# Designing a nanobody against a Saccharomycetaceae HPt domain-containing protein

Target sequence: MISNIPTEVIDWSILNEIISMDEDDPEFSKMLIRQYIEQVTTTFNDIGNELDTTKDLNKLNSLGHFLKGSSATLGLQRIAWVCERIQNLGKKRSAGLDEGTVKDDQYYLDLIREALKEAKVEFILAKKELHDYYKTDF

Starting nanobody, numbered sequentially: QVQLVESGGGLVQAGGSLRLSCAASGFTISGNINAWFRRAPGKEREFVAAIVGDDDKTFYTDSVKGRFTISRDHAKNTVSLQMNSLRPEDTAVYYCATLVLKPFRFYWGQGTRVTVSA

The two are predicted to dock like this:
Amino acid sequence: MISNIPTEVIDWSILNEIISMDEDDPEFSKMLIRQYIEQVTTTFNDIGNELDTTKDLNKLNSLGHFLKGSSATLGLQRIAWVCERIQNLGKKRSAGLDEGTVKDDQYYLDLIREALKEAKVEFILAKKELHDYYKTDF
Amino acid sequence: QVQLVESGGGLVQAGGSLRLSCAASGFTISGNINAWFRRAPGKEREFVAAIVGDDDKTFYTDSVKGRFTISRDHAKNTVSLQMNSLRPEDTAVYYCATLVLKPFRFYWGQGTRVTVSA
Repeated sequence: MISNIPTEVIDWSILNEIISMDEDDPEFSKMLIRQYIEQVTTTFNDIGNELDTTKDLNKLNSLGHFLKGSSATLGLQRIAWVCERIQNLGKKRSAGLDEGTVKDDQYYLDLIREALKEAKVEFILAKKELHDYYKTDF
Repeated sequence: QVQLVESGGGLVQAGGSLRLSCAASGFTISGNINAWFRRAPGKEREFVAAIVGDDDKTFYTDSVKGRFTISRDHAKNTVSLQMNSLRPEDTAVYYCATLVLKPFRFYWGQGTRVTVSA
């Protein structure tokens, strides 16, 4: 059972450490955020394609792990929380009541598809907060 | 295994200079962001300098501009911080850091102590 989704979209204490590297013009932190957004967009597409084609749970575990790590590093804690679920589902692990019971692959694939939808929502919310801070589109 | 090892710290008089070095192993510094942070006694860790991209573009916190120079040697896989005109306020443990960009991940060295005496 996943106990606590973070309340705030962005942990600003983490992201502010990166922002502290900026000079008067926030060119440095903006560049990092644009690279992160590109990586997430590409990886969401890779997850979707994997779910539609090869359906390799180990690959989905790796992609979830990738997104979790990158998102947590930038303080995007709600995205990281959802991507941890994708990571765990790719290992055939789900929190809560079905612990200790292994289902077939399709059970986990369906849950990953739902988590991907949730991750995309959190990504939109994160981009909105970043837009509001930087006064620019990402 | 990824490792960052700082060296070059020590005791120096105000107005003096030190050169810190950071040796990277287990990855190449090219294509990543290399930075120096510092933690003064009783204070939070703060950014000092970073070097980014193929053109080695540099960034500095305001208090060190004109006094500190970050550089890196891609062939030797090392990052350096030249610290000139040192002040007692520069006293801190200095950490080499790398922000790997795929996936986003910080790696930290263990730090090297710099003490600037009045």

All structures and binding outcomes described here are computed rather than measured.

## 1. F104H

The swap F104H, in the nanobody's CDR3 loop, is predicted to weaken binding. F104 lies against target L32, Q35, Y36, Q39, T73 and L74, with backbone hydrogen bonds to S70 and T73. The mutant cannot be placed reliably, but histidine is probably too polar for this partly hydrophobic site.

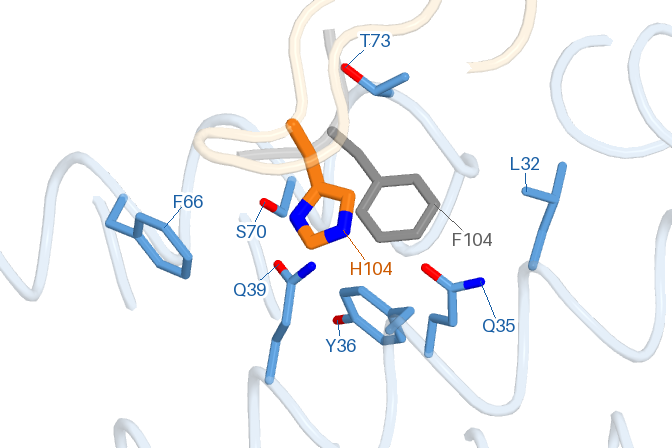
F104H overlaid on the parent pose, with the old side chain gray, the new one orange and target residues, including L32 and Y36, blue. Only one of the repeated predictions is pictured each time, with dashes for its possible hydrogen bonds; the text follows the consensus of the predictions, so the two can differ.

## 2. L101S and F106L

Together, the CDR3 swaps L101S and F106L are disfavored by the calculation. In the parent sequence, L101 makes a backbone hydrogen bond to target Q39, and F106 rests on target I18 and M21. The mutant's pose is uncertain, and neither swap can be blamed alone.

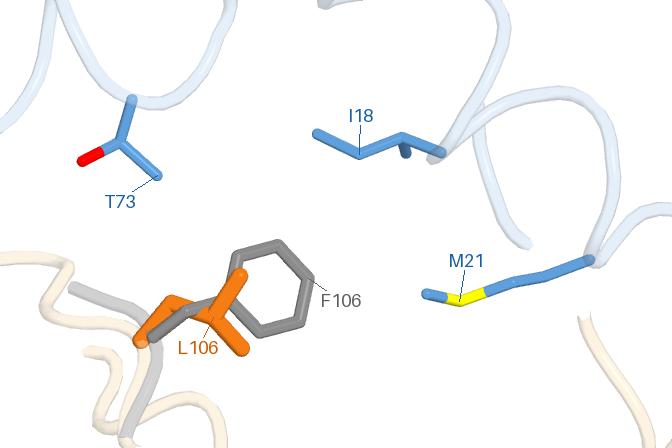
F106L overlaid on the parent pose, beside target I18, M21 and T73.

## 3. L101H

On its own, L101H is predicted to diminish binding. No dependable pose emerges. Histidine could in principle keep the backbone bond to target Q39, which suggests that the leucine side chain also matters.

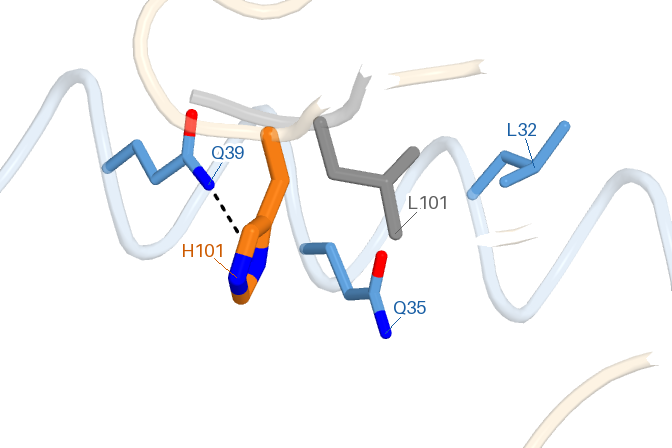
L101H with target L32, Q35 and Q39.

## 4. L99M

The CDR3 swap L99M leaves predicted binding essentially unchanged. Leucine only grazes target L32 and T73, whereas methionine settles against L32. Elsewhere, nanobody F59 loses contact with target E23, perhaps offsetting the gain. L99 stays.

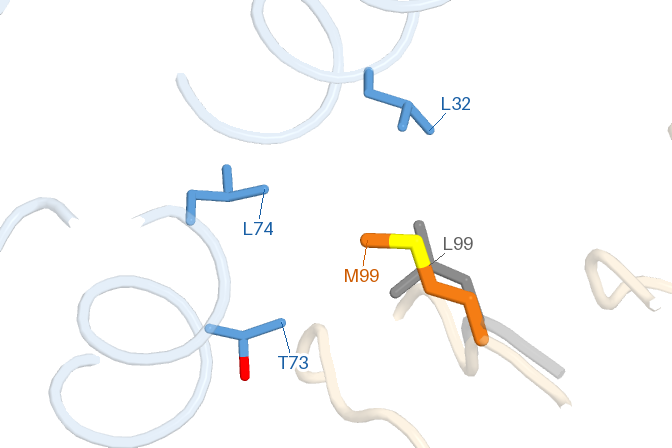
L99M with target L32, T73 and L74.

## 5. V52K and F106L

Combining V52K in CDR2 with F106L is predicted to stabilize the complex greatly. K52 keeps valine's contact with target F28 and adds a salt bridge to D25. Position 106 trades packing against target I18 and M21 for a backbone hydrogen bond to T73.

Among other shifts, framework K65 pairs with target D24, framework D62 approaches the like-charged target E23, and nanobody I33 leaves target L32. This mutant cannot separate the two swaps, and both enter the parent sequence.

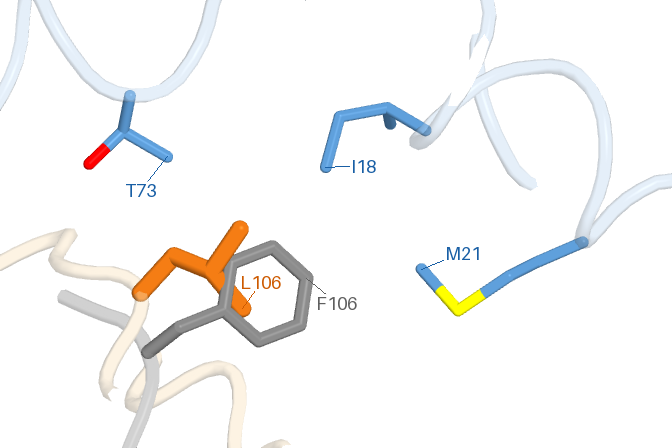
F106L with target I18, M21 and T73.

## 6. L101N

The calculation strongly disfavors L101N. Without a trustworthy pose, the fate of the backbone bond to target Q39 is unknown. Asparagine is close to leucine in size, so size alone seems insufficient here.

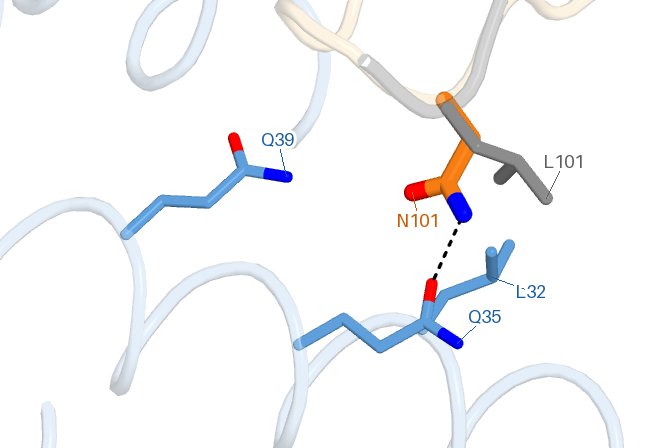
L101N with target L32, Q35 and Q39.

## 7. F104M

F104M is predicted to strengthen binding and joins the parent sequence. Methionine retains contact with target L32, Y36 and L74 and the backbone bond to S70, though it loses the bond to Q39. The site apparently needs a nonpolar side chain but not an aromatic ring.

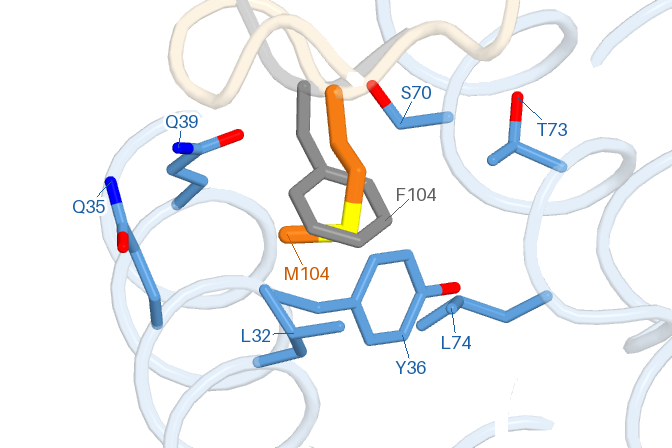
F104M among target residues including L32, Y36, S70 and L74.

## 8. K52V

The reversion K52V is predicted to destabilize the complex severely. Both residues touch target F28, but in the mutant, nanobody M104 loses target L32 and nanobody D62 nears the like-charged target D24.

This isolates lysine's value. Its charge plausibly suits the target's acidic E23, D24 and D25, although the salt bridge to D25 is absent from this parent's model. K52 stays.

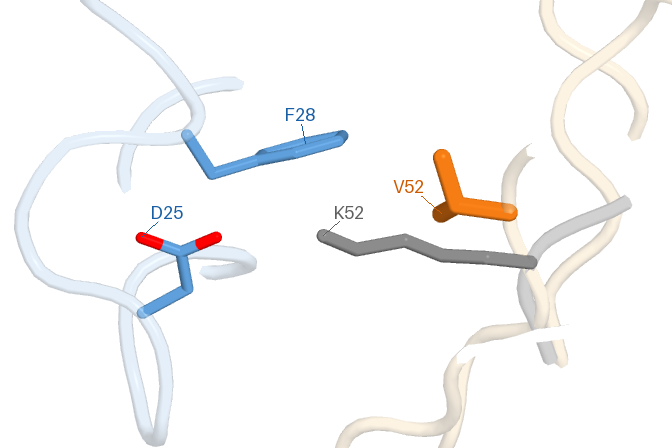
K52V with target D25 and F28.

## 9. L106I

L106I is favored by the calculation and is carried forward. Leucine merely brushes target I18 and T73, while isoleucine sits against T73. Branching nearer the backbone may fill this space better, outweighing a lost backbone bond between nanobody L101 and target Q35.

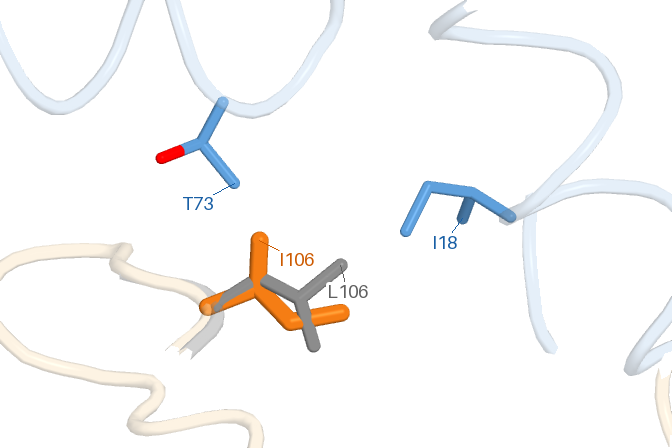
L106I with target I18 and T73.

## 10. M104I

The swap M104I is predicted to boost binding. Isoleucine keeps target L32 and Y36, gives up L74, and adds packing against Q35, Q39 and T73. Its backbone bonds go to target Q39 and S70 instead of S70 and T73, and framework F47 gains one to target S20.

A less flexible hydrophobic side chain may seat the loop better. The mutant becomes the parent sequence.

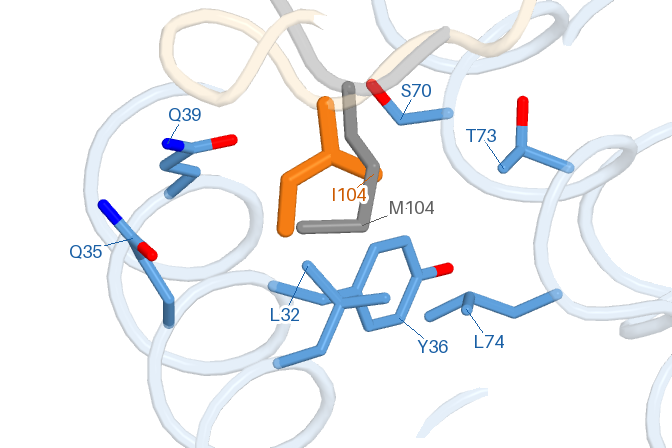
M104I among target residues including L32, Q35, Y36 and Q39.

## 11. L101S and I106L

Pairing L101S with I106L is predicted to weaken binding. The backbone bonds to target Q39 and T73 survive, but position 106 no longer rests against T73, and nanobody K52 leaves target F28. Undoing the favored isoleucine probably contributes, though serine's share is unresolved.

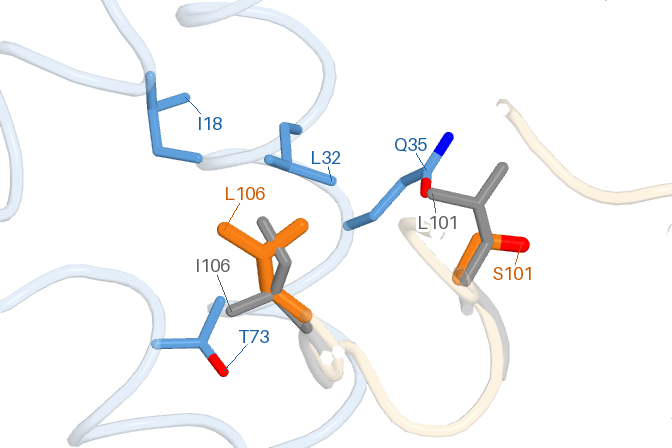
L101S and I106L with target I18, L32, Q35 and T73.

## 12. L101Q and R105Q

With the CDR3 swaps L101Q and R105Q, predicted binding holds about level. Q101 keeps the backbone bond to target Q39 and adds a hydrogen bond to Q35, while Q105 contacts target G69 as arginine does. The new bond may compensate for losing leucine, but the swaps could also mask each other. Neither is adopted.

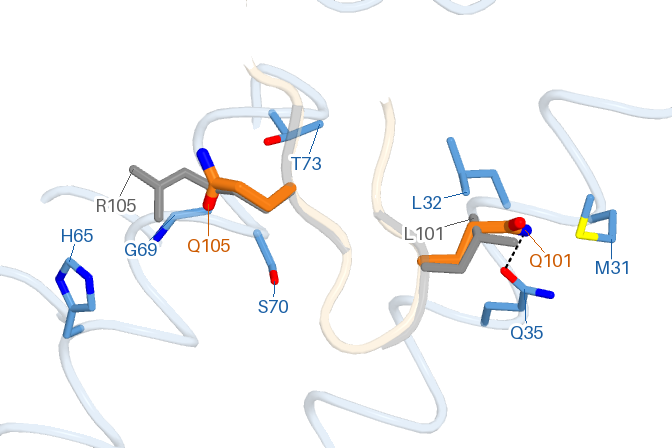
L101Q and R105Q with target residues including Q35, H65 and G69.

## 13. I106T

I106T is predicted to diminish binding sharply. Threonine keeps the backbone bond to target T73 and replaces packing there with another hydrogen bond. The nanobody shifts: its I33 and K52 reach target M21, while its F37 loses target E17 and M21. The polar contact seems a poor substitute for isoleucine's bulk.

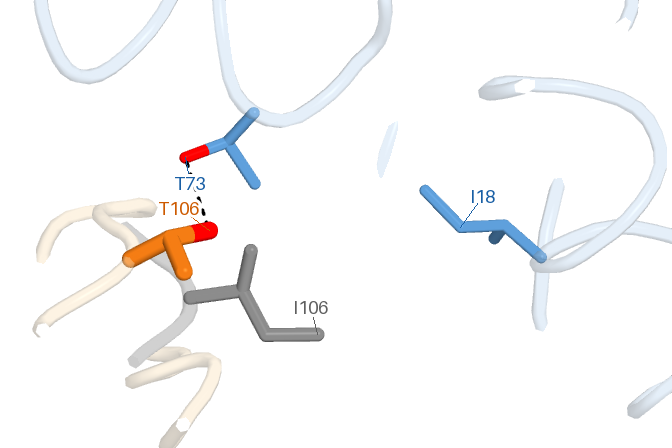
I106T with target I18 and T73.

## 14. L101P and I106L

The mutant carrying L101P and I106L is heavily disfavored by the calculation. As in mutant 11, both positions keep their backbone bonds, while position 106 loses its packing against target T73 and nanobody K52 leaves target F28. The larger penalty points to proline, which may strain the loop.

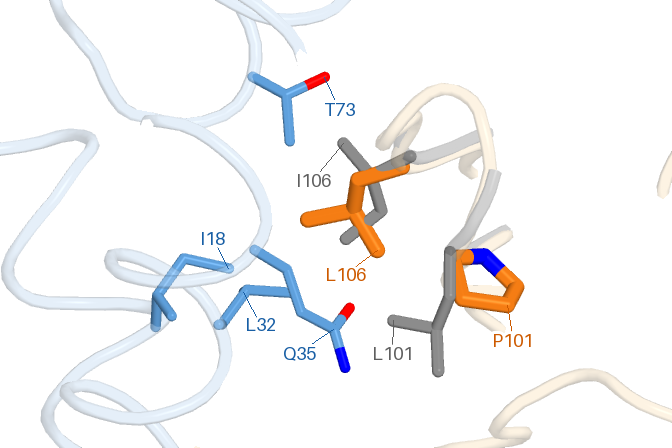
L101P and I106L with target I18, L32, Q35 and T73.

## 15. L101D

L101D is predicted to destabilize the complex. The backbone bond to target Q39 persists, and nanobody R105 gains a bond to the backbone of target H65. However, nanobody F47 and I106 lose their backbone bonds to target S20 and T73, respectively, so aspartate may unsettle the wider interface.

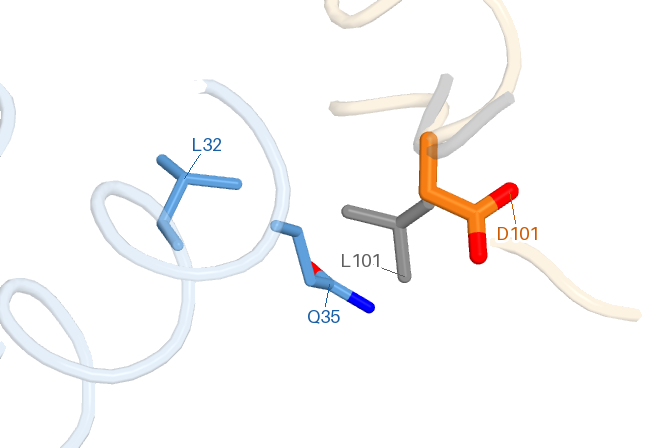
L101D with target L32 and Q35.

## 16. L101T

The calculation disfavors L101T. Threonine touches target L32 but forfeits the backbone bond to Q39. Framework contacts with target E17, S20 and D24 also thin out, and gains such as nanobody I104 reaching target L74 apparently fail to compensate. L101 stays.

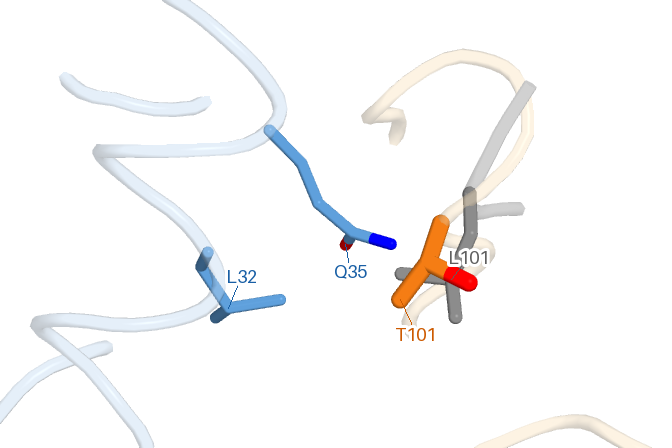
L101T with target L32 and Q35.

## What the target wants from a binder

The best design carries V52K, F104I and F106I and is predicted to bind far more strongly than the starting nanobody.

Final sequence: QVQLVESGGGLVQAGGSLRLSCAASGFTISGNINAWFRRAPGKEREFVAAIKGDDDKTFYTDSVKGRFTISRDHAKNTVSLQMNSLRPEDTAVYYCATLVLKPIRIYWGQGTRVTVSA

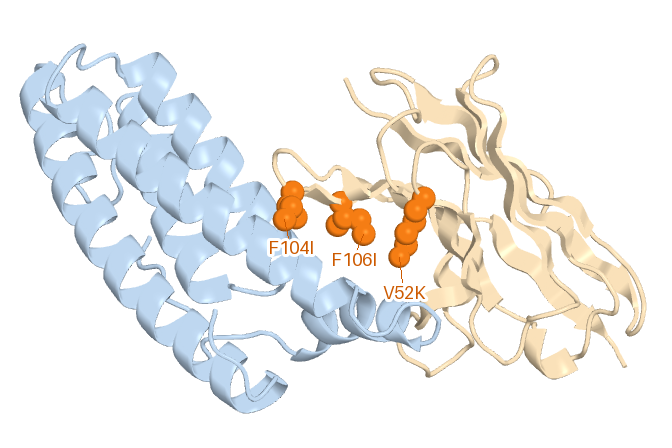
The final complex, with the target pale blue, the nanobody pale orange and the side chains from V52K, F104I and F106I as orange spheres.

The predictions favor a hydrophobic CDR3 held against the target's helices by backbone bonds to Q39, S70 and T73. Of the residues tried, isoleucine does best both at nanobody position 104, against target L32 and Y36, and at 106, against target T73. Leucine is unsurpassed at 101, although its contacts do not explain why; only glutamine, paired with R105Q, matches it.

They also favor positive charge facing the target's acidic residues. Nanobody K52 meets target D25 and F28, while framework K65 and R45 pair with target D24 and E17, and framework F37 and F47 cover target M21. These framework roles rest on modelled contacts alone.

The calculations argue against histidine at 104, threonine at 106, a return to valine at 52, and histidine, proline or short polar or acidic side chains at 101.